The starting design is a nanobody that sits against the strands and neighbouring loops of a bacterial FeoA domain protein.

Target: MSLTDVQGGKRVRFVAVDGGRVLQGRLAALGLVPGAEIQVVQNEGRGPVILSVGSSRMALGRGMADKILVI

Starting nanobody: QVQLQESGGGLVQAGGSLRLSCKASGIIFRFAAFTWYRQAPGKERELVALIYSNGSTRTVDSVKGRFTISRDNVQNTVYLEMNNLKPEDTAVYYCNAIDARNFQEYWGQGTQVTVSS

Computed backbone of the complex, before any changes:
């Protein structure tokens, strides 16, 4: 599933990104590497998906969140 | 020790088909997610398809409708069925696994696919 499918309050693990190398590198710099734990803080079905990786929070637009594949 | 062994690559004419296999050992197969990546000469490695432990899949748009990822939990094998192959599909194809028990990532050695026009 992608991050857009994850309810707020749930924890998932990063698997892969469906995107190019620039996106992959930006996500890796933020700690989104294979196996990294993601806490989905907020996902209301529209608007940005708010997530936490380690001690960092970030907001992702839904188009980008749909490219982030998790388990 | 986890090992991923790809096979099934080779030379094929445009329009042809190949099926790649990735045999996994040392991992609890039913709990792993598997990904096929490819890397063409002079290009970055790119995602091709992903299959989750529950069998759901994601296939990138450039190969959607032509490539199908599947898994056989009895044979501990992941497949990539490649149809209507084009010269731009020429690449080394790599199997990748993420083990759901420890979230470790593993890579195979790759298998060459060459599509002639």
């Amino acid at each position: 599933m992608s991050l857009t499918d994850v309810q707020g309050g749930k924890r998932v693990r990063f698997v892969a990104v469906d995107g190019g190398r620039v996106l992959q590198g930006r996500l890796a710099a933020l700690g989104l590497v294979p196996g990294a734990e993601i806490q989905v803080v907020q996902n209301e079905g529209r608007g940005p998906v708010i997530l936490s990786v380690g001690s960092s929070r970030m907001a992702l637009g839904r188009g980008m969140a749909d490219k982030i594949l998790v388990i | 020790q986890v090992q991923l062994q790809e096979s099934g690559g080779g030379l094929v004419q445009a329009g042809g088909s190949l099926r790649l296999s990735c045999k996994a050992s040392g991992i609890i197969f039913r709990f792993a997610a598997f990904t096929w990546y490819r890397q063409a000469p002079g290009k970055e490695r790119e995602l091709v398809a992903l299959i989750y432990s529950n069998g759901s899949t994601r296939t990138v748009d450039s190969v959607k409708g032509r490539f199908t990822i599947s898994r056989d939990n009895v044979q501990n094998t992941v497949y990539l069925e490649m149809n209507n192959l084009k010269p731009e599909d020429t690449a080394v194809y790599y199997c990748n696994a993420i083990d759901a028990r420890n979230f470790q990532e593993y890579w195979g050695q790759g298998t060459q696919v060459t599509v002639s026009s």

Residues are numbered sequentially along each chain, not by an antibody scheme. All structures and outcomes here are computational predictions rather than measurements.

In the nanobody's CDR2 loop, Tyr52 hydrogen-bonds to the backbone of target Met1 and Val70, Arg58 forms salt bridges with target Asp18 and Asp66, and Leu50 rests on target Val15 and Leu69. In CDR3, Ile98, Phe103 and Glu105 cover the patch around target Pro34. Framework residues Glu44 and Leu47 meet target Arg21 and Asp18, respectively.

The first candidate has phenylalanine in place of Tyr52 and proline in place of Arg58. Predicted affinity falls. No reliable pose emerges, but neither new side chain could supply the hydrogen bonds or salt bridges of the one it replaces.

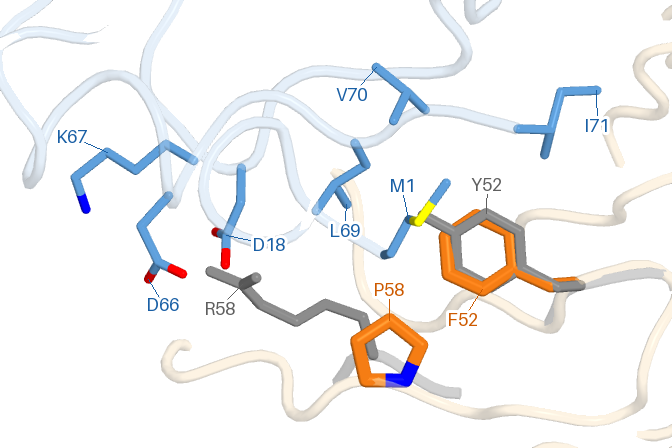
Phenylalanine and proline in place of Tyr52 and Arg58, overlaid on the earlier pose, with old side chains gray, new ones orange and target residues, including Asp18 and Val70, blue. Only one of the repeated predictions is pictured each time, with dashes for its possible hydrogen bonds; the text follows the consensus of the predictions, so the two can differ.

With leucine in place of Ile98 and glycine in place of Phe103, predicted binding is stronger, making this the best design so far. Leu98 keeps contact with target Pro34, while Gly103 only grazes the surface the ring covered. Binder Ala100 now reaches target Ile71, and the backbones of binder Ala100 and Arg101 hydrogen-bond to target Arg13, suggesting that the loop resettles.

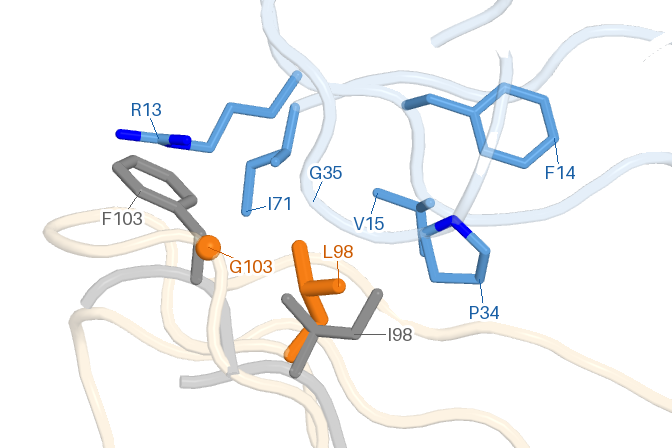
Leucine and glycine in place of Ile98 and Phe103, near target Arg13 and Pro34.

Next come methionine in place of Ala32, methionine in place of Asn102 and glutamine in place of Gly103. Predicted affinity rises, and all three carry forward. Neither methionine holds a contact, but Gln103 lies against target Gly35 and hydrogen-bonds to its backbone. Binder Glu44 and Arg45 gain hydrogen bonds to the backbone of target Val22 and Arg21, while binder Ala100 loses its own to Arg13. No single replacement can take the credit.

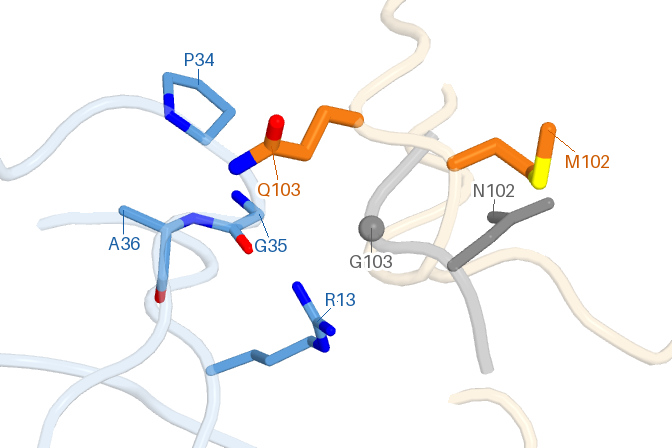
Glutamine and methionine in place of Gly103 and Asn102, near target Arg13 and Gly35.

Lysine in place of Tyr52, with isoleucine in place of Leu98, makes predicted binding much weaker. The complex cannot be placed with confidence. Tyrosine lay against target Val15, Val70 and Ile71, nonpolar company that probably suits a charged lysine poorly.

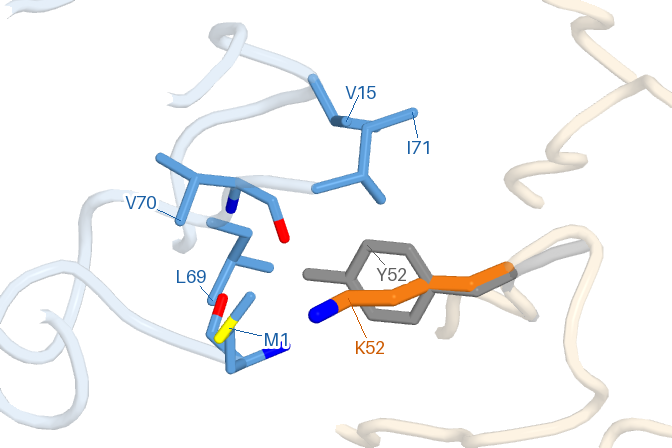
Lysine in place of Tyr52, overlaid on the earlier pose near target Val70 and Ile71.

Another candidate puts phenylalanine in place of both Tyr52 and Leu98. Predicted affinity falls sharply, and the pose is uncertain. Position 52 loses its hydrogen-bonding hydroxyl, and a ring at 98 may crowd target Val15 and Pro34, where leucine fitted.

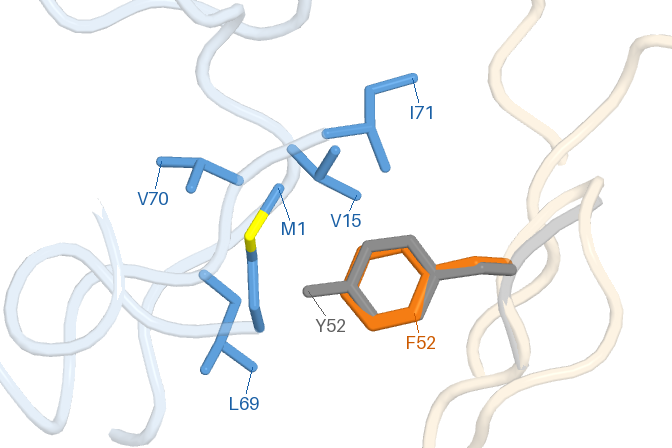
Phenylalanine in place of Tyr52, overlaid on the earlier pose near target Met1 and Val70.

With phenylalanine in place of Gln103 alone, predicted binding is far weaker. The ring cannot make glutamine's hydrogen bond to target Gly35 and may not settle in this version of the binder, but without a dependable pose the cause stays open.

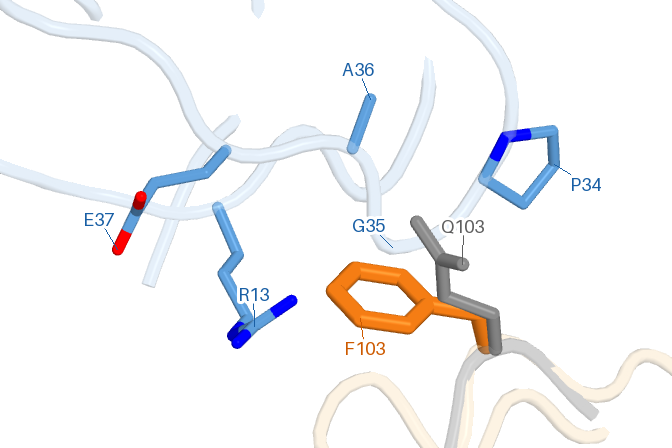
Phenylalanine in place of Gln103, overlaid on the earlier pose near target Pro34 and Gly35.

Pairing isoleucine in place of Leu98 with phenylalanine in place of Gln103 brings a steep fall in predicted affinity. Both replacements alter residues that met the target's Pro34 and Gly35 loop, and no convincing arrangement results.

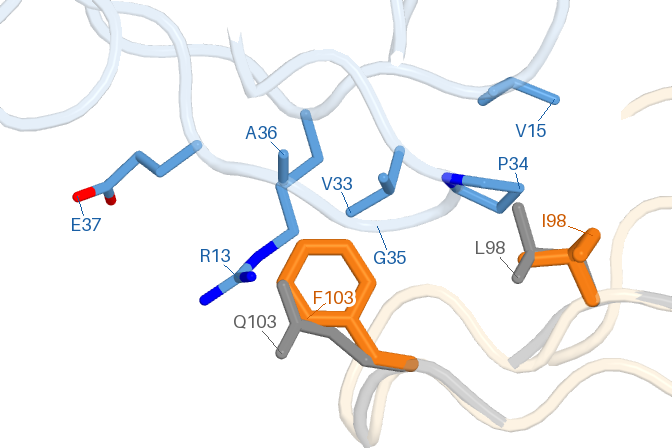
Phenylalanine and isoleucine in place of Gln103 and Leu98, overlaid on the earlier pose near target Pro34 and Gly35.

With valine in place of Ala100, predicted affinity rises, giving a new best design so far. Alanine touched target Arg13, and valine reaches target Ile71 as well. The added nonpolar contact apparently outweighs the loss of the hydrogen bond from binder Gln103 to target Gly35.

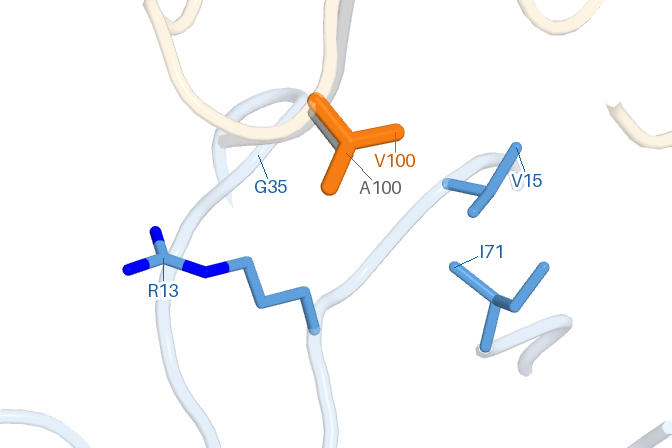
Valine in place of Ala100, near target Arg13 and Ile71.

Tyrosine in place of Arg58 and isoleucine in place of Leu98 leave predicted binding much weaker. There is no trustworthy pose to inspect, though a neutral tyrosine cannot replace the salt bridges to target Asp18 and Asp66.

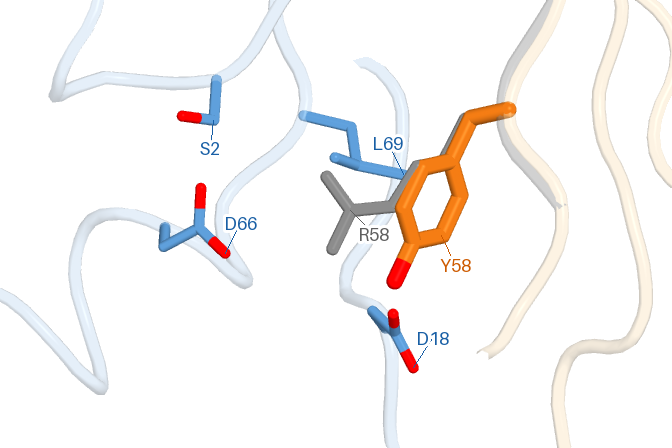
Tyrosine in place of Arg58, overlaid on the earlier pose near target Asp18 and Asp66.

The next candidate has just lysine in place of Arg58. Predicted affinity falls a long way. Lysine keeps the salt bridge to target Asp18 and the contact with Leu69, but loses both the salt bridge and the backbone hydrogen bond to target Asp66. Charge alone seems insufficient: arginine's broad, forked tip can serve both aspartates at once.

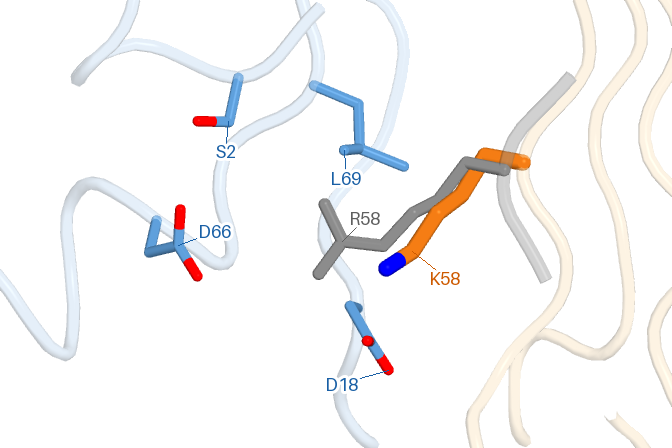
Lysine in place of Arg58, near target Asp18, Asp66 and Leu69.

With phenylalanine in place of Leu50, glycine in place of Ser53 and histidine in place of Arg58, predicted binding is far weaker. The pose is unresolved. Shorter, mostly neutral histidine is unlikely to span the target's two aspartates, though the other replacements may contribute.

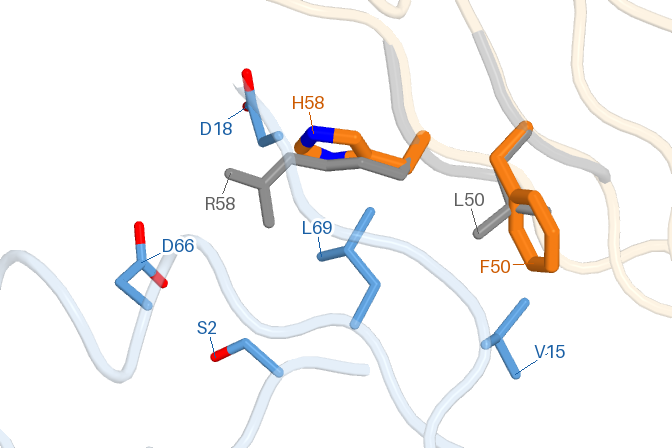
Histidine and phenylalanine in place of Arg58 and Leu50, overlaid on the earlier pose near target Asp18 and Leu69.

Leucine in place of Ala33 comes together with phenylalanine in place of Gln103. Predicted affinity rises, and both are kept. Leu33 presses on target Val15, which alanine only brushed, while binder Leu50 and Tyr52 give up their packing there. Where glutamine met only target Gly35, Phe103 also covers Arg13, Pro34 and Ile71. The same replacement at 103 fared badly earlier, so its value appears to depend on binder Leu33, Val100 or both.

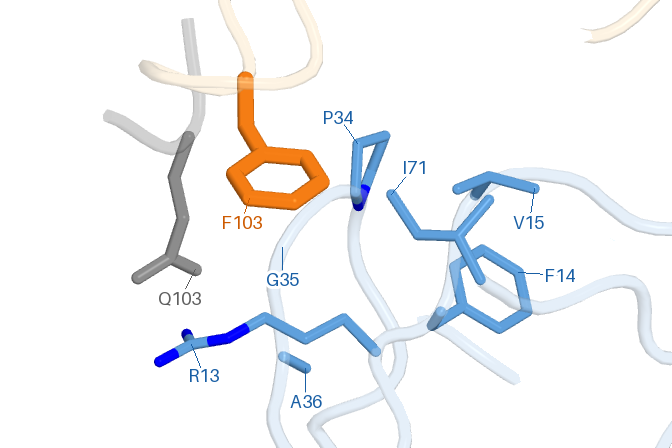
Phenylalanine in place of Gln103, near target Arg13, Pro34, Gly35 and Ile71.

With isoleucine in place of Leu33 and phenylalanine in place of Tyr52, predicted binding is weaker. The new side chains still meet target Val15 and Ile71, respectively, but the hydrogen bonds to target Met1 and Val70 vanish. The missing hydroxyl is the likeliest cause.

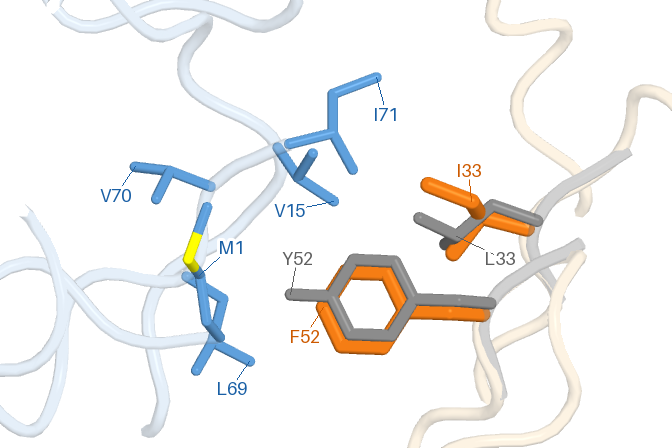
Phenylalanine and isoleucine in place of Tyr52 and Leu33, near target Met1, Val15 and Val70.

A further candidate carries aspartate in place of Tyr52 and valine in place of Phe103. Predicted affinity falls steeply, with no clear pose. Both rings lay against target Ile71, and the smaller side chains probably cannot cover that surface.

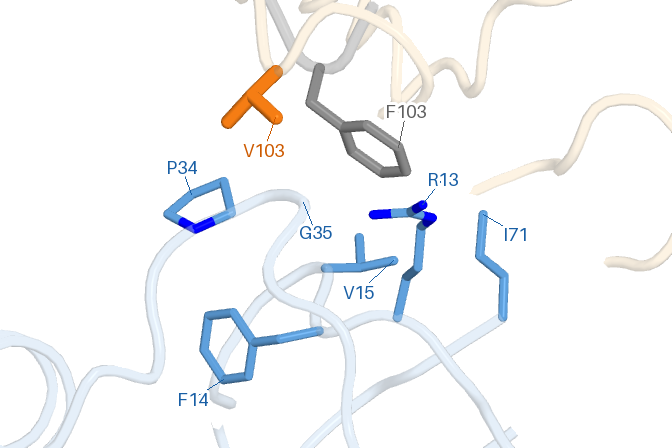
Valine in place of Phe103, near target Arg13, Pro34 and Ile71.

Phenylalanine in place of both Leu33 and Tyr52, plus leucine in place of Val100, makes predicted binding much weaker. Extra bulk near target Val15 and Ile71 may compound the loss of tyrosine's hydrogen bonds, but the structure is too uncertain to tell.

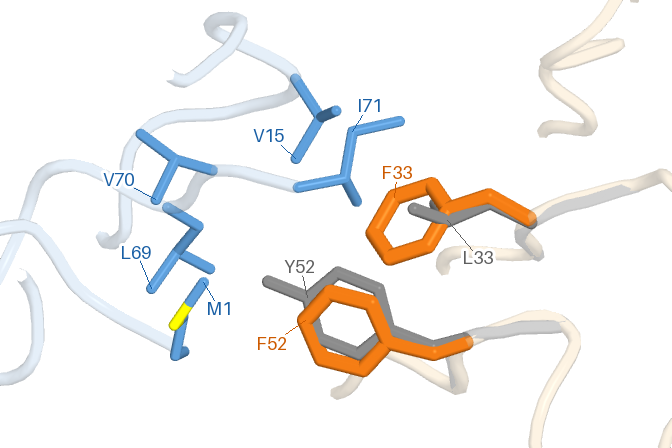
Phenylalanine in place of Tyr52 and Leu33, overlaid on the earlier pose near target Val15 and Ile71.

With isoleucine in place of Leu98, methionine in place of Phe103 and glutamine in place of Glu105, predicted affinity falls sharply. Ile98 loses target Pro34 and only skims Val15, Met103 retains just target Gly35, and Gln105 makes no lasting contact. Binder Glu44 and Arg45 also lose contacts around target Arg21.

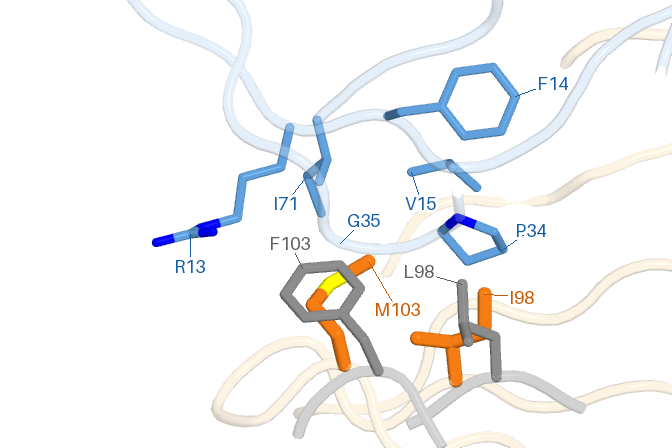
Methionine and isoleucine in place of Phe103 and Leu98, near target Val15, Pro34 and Gly35.

The following candidate has only isoleucine in place of Leu98 and methionine in place of Phe103. Predicted binding is again far weaker, with the same packing lost at both positions, so the drop does not require changing Glu105. Both newcomers are hydrophobic, which suggests that shape matters on this patch.

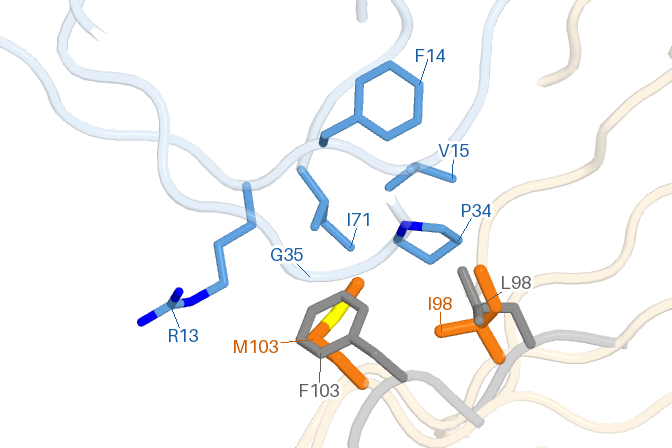
Methionine and isoleucine in place of Phe103 and Leu98, near target Arg13, Val15 and Pro34.

Then come leucine in place of Met32, isoleucine in place of Leu33 and aspartate in place of Arg101. Predicted affinity falls heavily. Ile33 keeps target Val15 and adds Ile71, while positions 32 and 101 have no stable contact before or after. Binder Leu47 and Val60 lose their hold on target Gly19 and Asp18, but contacts at the replaced positions do not explain the drop.

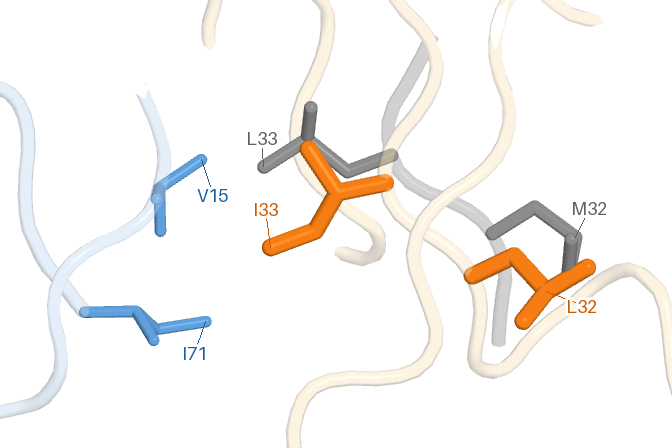
Isoleucine and leucine in place of Leu33 and Met32, near target Val15 and Ile71.

With tyrosine in place of Leu50, histidine in place of Tyr52 and threonine in place of Val100, predicted binding is much weaker. No firm pose emerges. Histidine may not reach the target backbone as tyrosine did, and polar threonine may suit target Ile71 less well than valine.

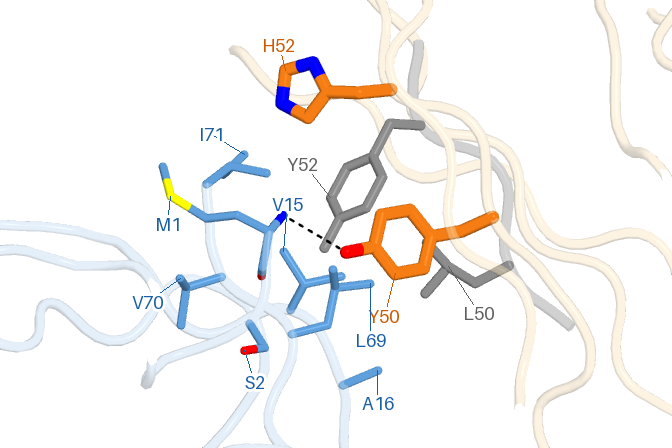
Histidine and tyrosine in place of Tyr52 and Leu50, overlaid on the earlier pose near target Leu69 and Val70.

The best design overall is the candidate that introduces Leu33 and restores Phe103, with far stronger predicted binding than the start. It differs from the start by Met32, Leu33, Leu98, Val100 and Met102.

Final nanobody: QVQLQESGGGLVQAGGSLRLSCKASGIIFRFMLFTWYRQAPGKERELVALIYSNGSTRTVDSVKGRFTISRDNVQNTVYLEMNNLKPEDTAVYYCNALDVRMFQEYWGQGTQVTVSS

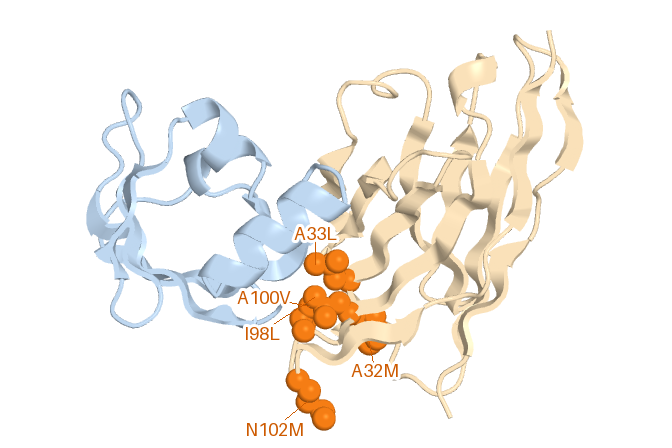
The final complex, with the target pale blue, the binder pale orange and side chains that differ from the start as orange spheres.

For this target, the predictions favor two polar anchors beside a closely fitted nonpolar patch. The anchors are binder Tyr52, bonding to the backbone of target Met1 and Val70, and binder Arg58, bridging target Asp18 and Asp66. The patch works as a set: leucines at 33 and 98 on target Val15, valine at 100 on target Ile71, and, with those neighbours present, phenylalanine at 103 across target Arg13, Pro34, Gly35 and Ile71. Framework residues Glu44, Arg45, Leu47 and Val60 hold the target stretch from Asp18 to Val22.

The predictions argue against removing the hydroxyl at 52, replacing Arg58 even with lysine, or trading the fitted Leu98 and Phe103 pair for side chains that are similarly hydrophobic but differently shaped.